Interviewer: The target is a peptidylprolyl isomerase, with this sequence: MGVTKQVLTPGNGTDKPKSGDNVSMVYTGWLEESGKPDNKGKQFDSSVGRGDGTFPVKIGTGQVIKGWDEGILSADGGMTLGEKCTLTISGDYAYGQRGYPGLIPPNATLIFDVELKGINGKKA

The starting minibinder is: MSEEIRELVRQYHELGLRVVAAQDAGDEAEWKRLVRSVSLERLDAILDELEADFERRMDEGVNDKEERDDLWHGIIFFKLIYRLRKKLQ

Here is the predicted structure of the unmutated complex.
Amino acid sequence: MGVTKQVLTPGNGTDKPKSGDNVSMVYTGWLEESGKPDNKGKQFDSSVGRGDGTFPVKIGTGQVIKGWDEGILSADGGMTLGEKCTLTISGDYAYGQRGYPGLIPPNATLIFDVELKGINGKKA
Amino acid sequence: MSEEIRELVRQYHELGLRVVAAQDAGDEAEWKRLVRSVSLERLDAILDELEADFERRMDEGVNDKEERDDLWHGIIFFKLIYRLRKKLQ
Repeated sequence: MGVTKQVLTPGNGTDKPKSGDNVSMVYTGWLEESGKPDNKGKQFDSSVGRGDGTFPVKIGTGQVIKGWDEGILSADGGMTLGEKCTLTISGDYAYGQRGYPGLIPPNATLIFDVELKGINGKKA
Repeated sequence: MSEEIRELVRQYHELGLRVVAAQDAGDEAEWKRLVRSVSLERLDAILDELEADFERRMDEGVNDKEERDDLWHGIIFFKLIYRLRKKLQ
């Protein structure tokens, strides 16, 4: 249980966010569904398609689900600027037993593709 | 959050629930009808305001996690409707 990471595109290998940093992310989120390509079931959210497609986050502060805080800062050594990865996040690191009624079932495992586009104004 | 925006969030949250229920039932005609009932321009404007309000609350250190999660829950519904509406153009 928790978060696991599969790197899709490596970042610059040197610029890592720290807890409290303002990061800029591109993301798409799906419910996990076995038997679908990459286990990606129903898409429930994405930053793509509006504005420049980025989402600002103050990482490591609980503003987002625990799987994001840990996935970006710590999993597999943490992300570096420009990195794209897939995060698989168990329900207890996401929206838990409550879920988001109508969108995310209780205890759902989530799949996110994420890209770290910026750290405190420094862009990839 | 203003009372006007709170009422819009409630209305579009209900619409989002109906859209998802129609999708789950395989009623393609119904969810397309529901999604076409809203303008893309209006959804875009509402999302701009909701996302700005969310960022402001995050910058100010929102203390009520449940309220924050409820706001984001509504924003995700608006984004779902927006994406579906854009595909039906």

All structures and outcomes here are computed predictions, with no experimental measurement behind them.

What does D48L do in helix 3 of the binder?

Designer: It ranks lower than the starting design, which remains our reference. Binder D48 forms a salt bridge with target R50, and with leucine there the complex cannot be modelled reliably. Losing the charge pair is the likely cause.

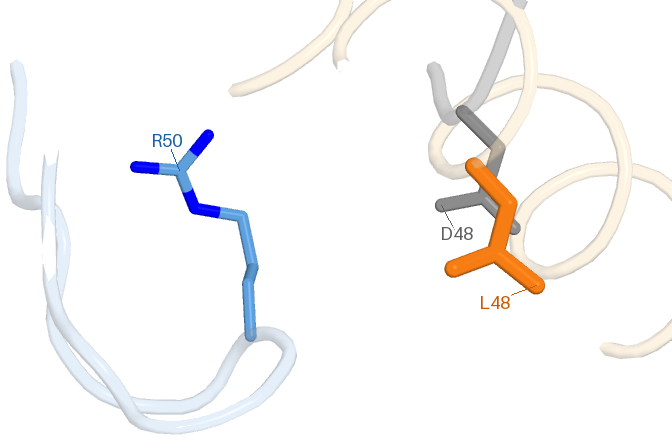
D48L beside target R50, with the old side chain gray, the new one orange and target residues blue, as in all close-ups. The close-ups each come from a single predicted structure, whose polar contacts are dashed; the text goes by what most predictions agree on, which may be fewer bonds.

Interviewer: What about E51W, a turn along the same helix?

Designer: This mutant comes out behind in the prediction. Binder E51 also pairs with target R50. Tryptophan can stack against arginine but offers no negative charge, and the mutant's placement on the target is uncertain.

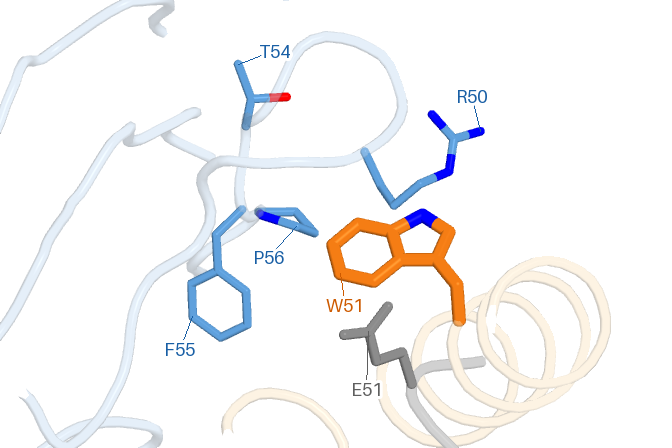
E51W with target R50, T54, F55 and P56.

Interviewer: And D44F?

Designer: It ranks worse. Binder D44 makes another salt bridge to target R50, and the phenylalanine mutant has no dependable binding geometry. Apparently the acids around this arginine cannot cover for one another, so all of them stay.

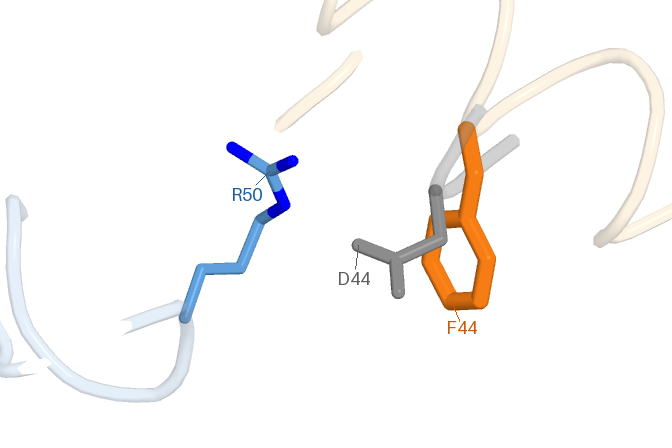
D44F, superimposed on the earlier design's pose, with target R50.

Interviewer: How does E55Q fare, further along helix 3?

Designer: It ranks higher and becomes the reference. Glutamine, like the glutamate it replaces, only grazes target P56, so that contact doesn't explain the gain. Elsewhere, binder V20 meets target G102, binder R68 meets target V64, and binder R83 hydrogen-bonds to the backbone of target Q43, while binder K79 loses its bond to the backbone of target S46.

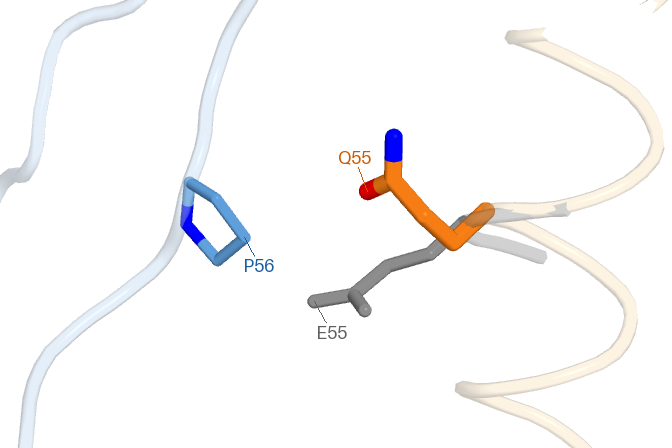
E55Q next to target P56.

Interviewer: What happens with K79R, in helix 4?

Designer: The mutant is predicted to bind more tightly, and R79 is carried forward. Both side chains hydrogen-bond to target Y27 and form a salt bridge with target D45. Arginine's broader charged group may hold these partners while letting the helix settle differently: binder E66, W72 and H73 gain hydrogen bonds, although the recent contacts of binder V20 and R83 fade.

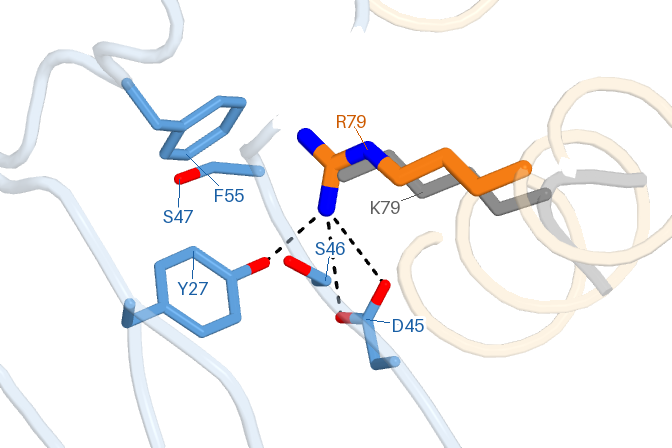
K79R among target Y27, D45, S46, S47 and F55.

Interviewer: And the combination L47D/F77Q/R83L?

Designer: It ranks far lower. In the reference, binder L47 rests against target R50, binder F77 against target Y100, and binder R83 skims target residues 43 to 46. The mutant cannot be placed with confidence. Making two hydrophobic contact residues polar could be costly, but no single mutation can be blamed.

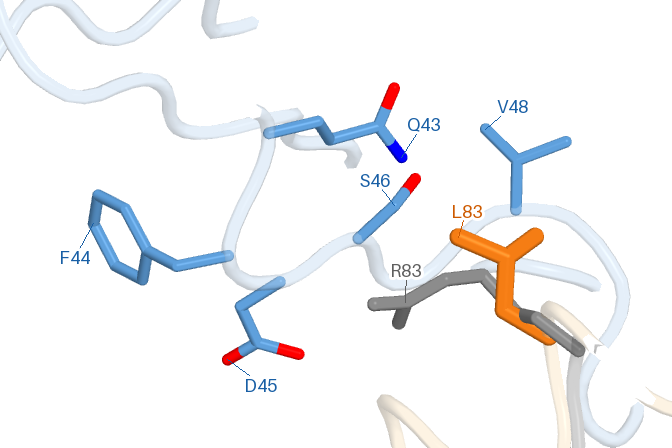
R83L with target Q43, F44, D45, S46 and V48.

Interviewer: What does L80I do in helix 4?

Designer: It is predicted to be harmful, so the reference stands. Isoleucine sits against target L103, which leucine only brushes, and some polar contacts appear elsewhere. However, binder W72 loses its hold on target Q63 and V64, and the backbone of binder E66 loses its bond to target R98. Those losses may outweigh the closer local fit.

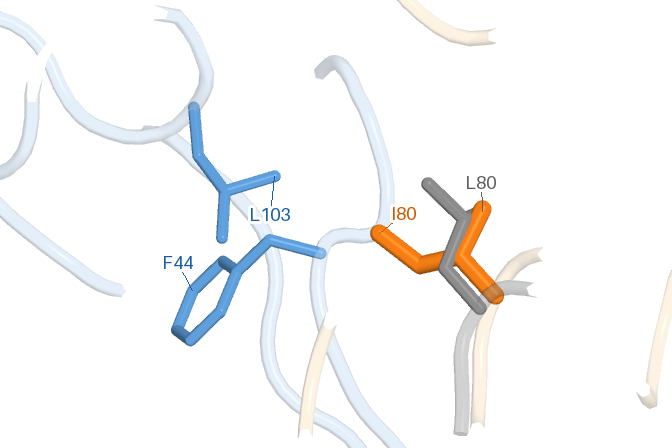
L80I near target F44 and L103.

Interviewer: What about W72M/H73I/L80I?

Designer: Together they come out ahead in the prediction, and all three enter the reference. Binder M72 keeps tryptophan's contact with target F55 but gives up target Q63 and V64. Binder I73 sheds the histidine's hydrogen bonds, stays against target Y95 and Y100, and adds target L103. Binder I80 makes only light contact, while binder H13 and D24 engage target Y100 and K42, respectively.

Aliphatic side chains plausibly suit this aromatic, greasy pocket. Since L80I alone ranks lower, the gain seems to need one or both of its companions, but their shares cannot be separated.

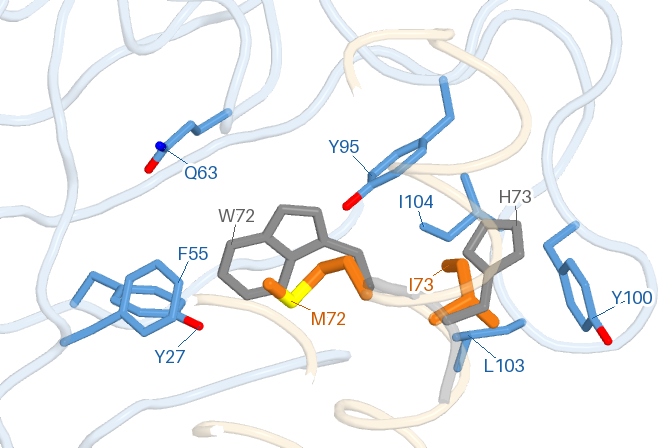
H73I and W72M with target Y27, F55, Q63, Y95, Y100, L103 and I104.

Interviewer: How does L17R, in helix 1, compare?

Designer: It ranks about the same and is not kept. Leucine just reaches target P101, whereas arginine finds no lasting partner, and binder H13 stops packing against target Y100. This edge of the interface seems tolerant.

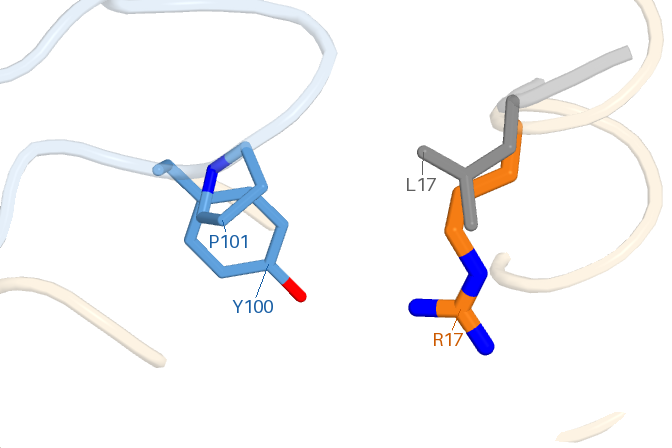
L17R near target Y100 and P101.

Interviewer: And E66D, early in helix 4?

Designer: It is predicted to be harmless, but the reference keeps E66. Glutamate has only a glancing contact with target R98, while aspartate lies against it and forms a salt bridge. The added bridge brings no evident benefit, perhaps because water competes well for exposed charges.

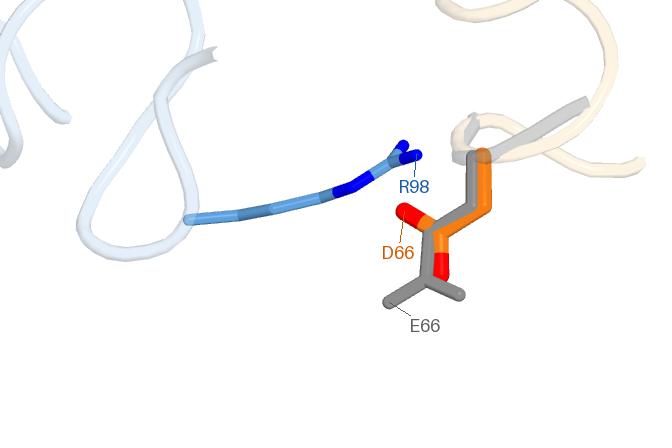
E66D beside target R98.

Interviewer: What comes of R68Y in that helix?

Designer: It ranks level with the reference, which is unchanged. Arginine hydrogen-bonds to the backbone of target G62 and V64 and lies along target Q63 and V64. Tyrosine touches and hydrogen-bonds to target Q63 alone. New contacts from binder M58 to target V57 and K58, and from binder L17 to target G102, may compensate.

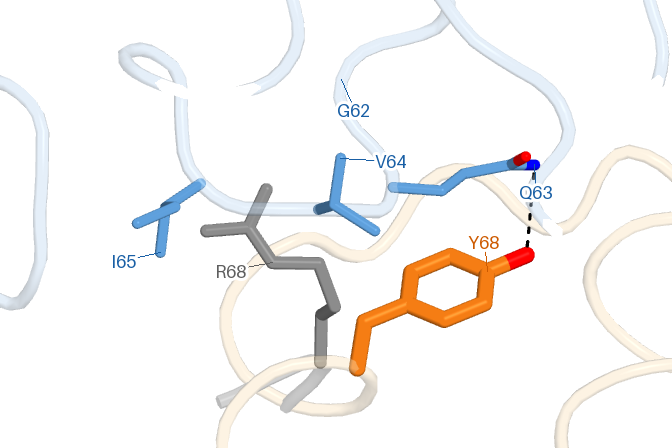
R68Y with target G62, Q63, V64 and I65.

Interviewer: How about I76W, in the middle of helix 4?

Designer: This mutant is predicted to bind far more weakly. Tryptophan retains isoleucine's contacts with target F44 and D45 and extends to target L103 and I104. Meanwhile, binder I73 loses target L103, and binder H13 no longer rests on target Y100. The large ring probably crowds its neighbours out of place, so touching more of the target need not mean fitting better.

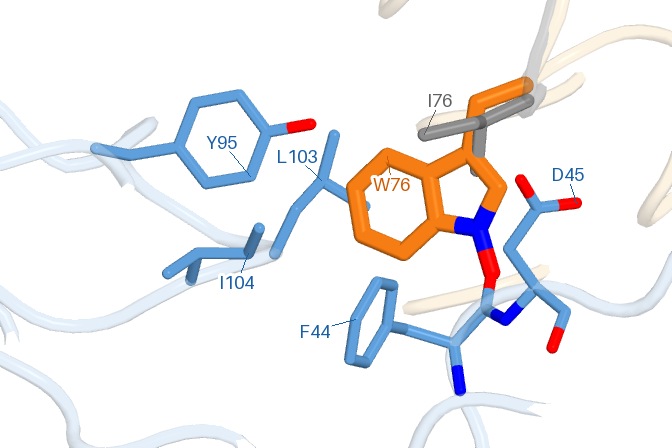
I76W among target F44, D45, Y95, L103 and I104.

Interviewer: And Q55T/R79I/I80Y?

Designer: It comes out far behind in the prediction, with no trustworthy arrangement of the complex. Binder Q55 and I80 touch the target only lightly in the reference, but binder R79 bonds to target Y27 and D45, which an isoleucine side chain cannot do. That loss is a reasonable suspect, as is tyrosine's bulk, though neither is isolated.

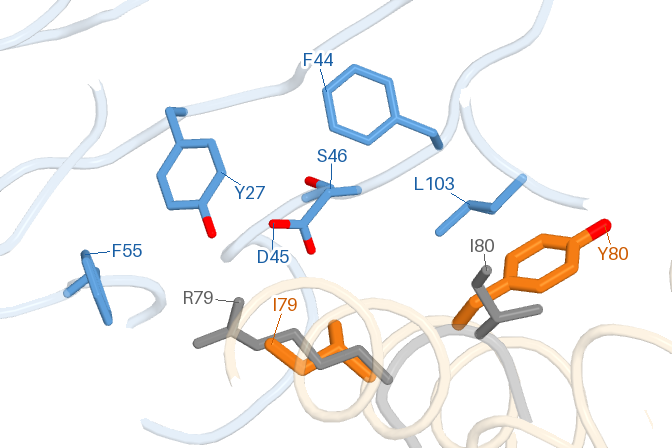
R79I and I80Y, superimposed on the earlier design's pose, with target Y27, F44, D45, S46, F55 and L103.

Interviewer: What does the charge reversal K65E do, near the start of helix 4?

Designer: It leaves the ranking about where it is, and lysine stays. Binder K65 hydrogen-bonds to the backbone of target A94, whereas glutamate makes no persistent contact. Target Y100 exchanges binder H13 and F77 for binder D69 and D70 as partners. The lysine's bond appears dispensable.

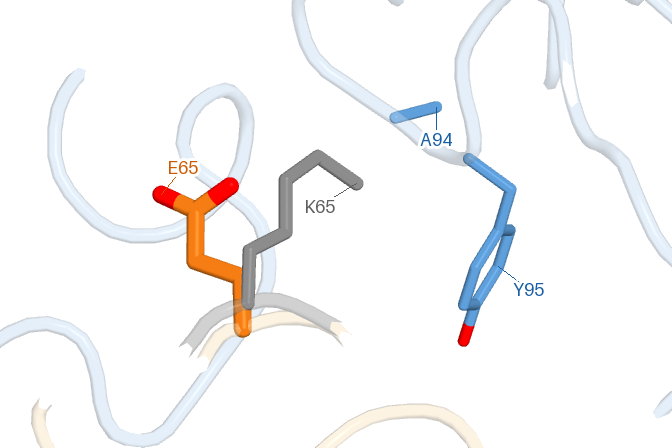
K65E near target A94 and Y95.

Interviewer: And R68A?

Designer: It is predicted to be harmless, though it is not adopted. Alanine still touches target Q63 but loses arginine's bonds to the target backbone. Binder F54 now meets target V64, and binder M58 reaches target V57 and K58. With both tyrosine and alanine tolerated, neighbouring residues seem able to cover this region.

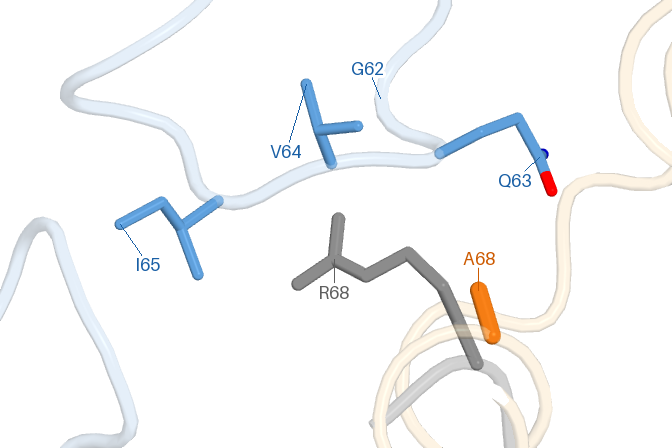
R68A with target G62, Q63, V64 and I65.

Interviewer: What about Y82E, late in helix 4?

Designer: It ranks worse. Tyrosine leans on target R50, and glutamate keeps that contact while adding a salt bridge, so the contacts alone don't explain the result. Binder D44, D48 and E51 already surround that arginine; another acid may repel them, or the aromatic ring may simply give better cover.

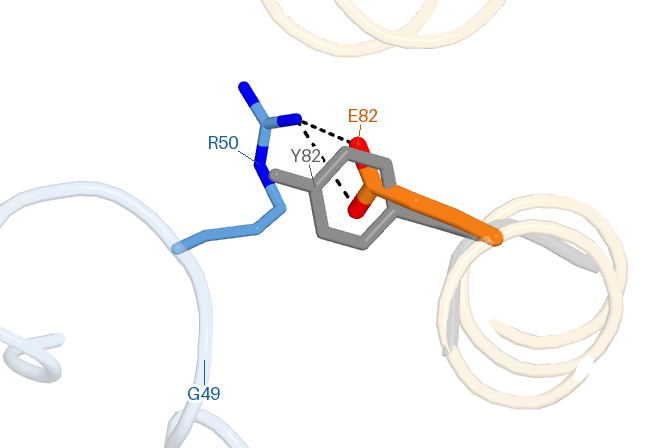
Y82E beside target G49 and R50.

Interviewer: How does Y12G, in helix 1, fare?

Designer: It ranks far higher and becomes the reference. Neither tyrosine nor glycine has a stable contact with the target, so the effect looks indirect. Binder L17 gains target G102, and binder M58 gains target V57 and K58. Binder H13 and K65 lose hydrogen bonds, and binder F77 leaves target Y100. Removing the ring might let the helices shift, but these changes don't account for so large a gain, and glycine usually destabilizes a helix.

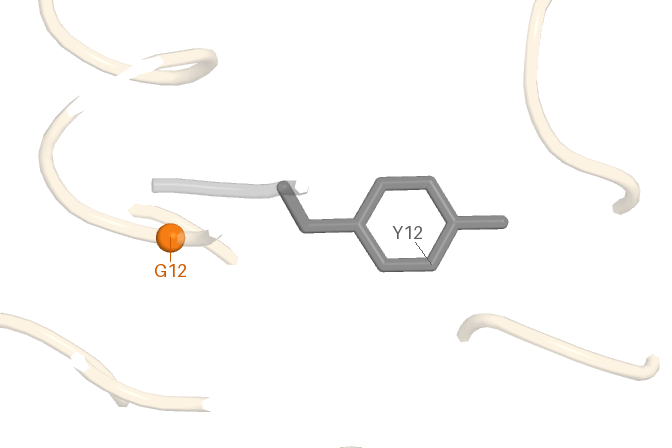
Y12G, with no target residue close enough to be drawn.

Interviewer: Which design ranks best overall?

Designer: The one carrying Y12G/E55Q/W72M/H73I/K79R/L80I. It ranks far better than the start, and its interface is predicted with confidence.

Its sequence is: MSEEIRELVRQGHELGLRVVAAQDAGDEAEWKRLVRSVSLERLDAILDELEADFQRRMDEGVNDKEERDDLMIGIIFFRIIYRLRKKLQ

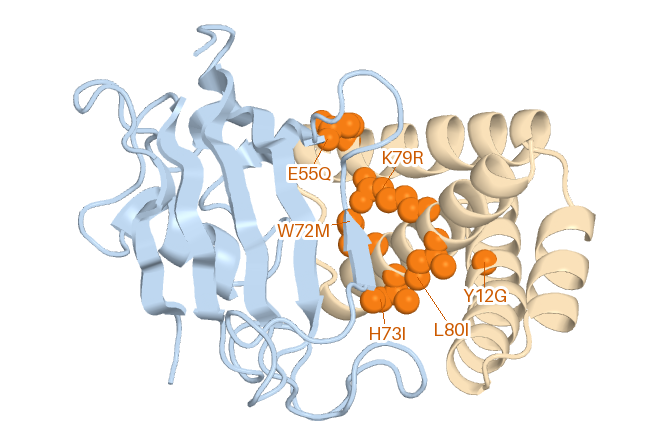
The whole final complex, with the target pale blue, the binder pale orange and side chains that differ from the start as orange spheres.

Interviewer: So what does this target want from a binder?

Designer: The predictions favor acids at binder positions 44, 48 and 51 around target R50, with binder L47 and Y82 lying against that arginine. At binder position 79, they prefer arginine to lysine for engaging target Y27 and D45.

For the pocket lined by target F44, F55, Y95, Y100 and L103, they favor medium-sized hydrophobic side chains, as in the binder's M72, I73 and I76 taken together, with binder F77 alongside. Glutamine is preferred to glutamate at binder position 55, and glycine to tyrosine at 12, though the latter may be peculiar to this scaffold. Binder positions 17, 65, 66 and 68 leave room for variation.

The predictions argue against replacing the acids around target R50 with hydrophobic residues, adding another acid at binder position 82, or putting tryptophan at 76. They also disfavor combinations that make binder L47 and F77 polar or remove binder R79. An extra contact or salt bridge is not enough by itself to raise predicted affinity.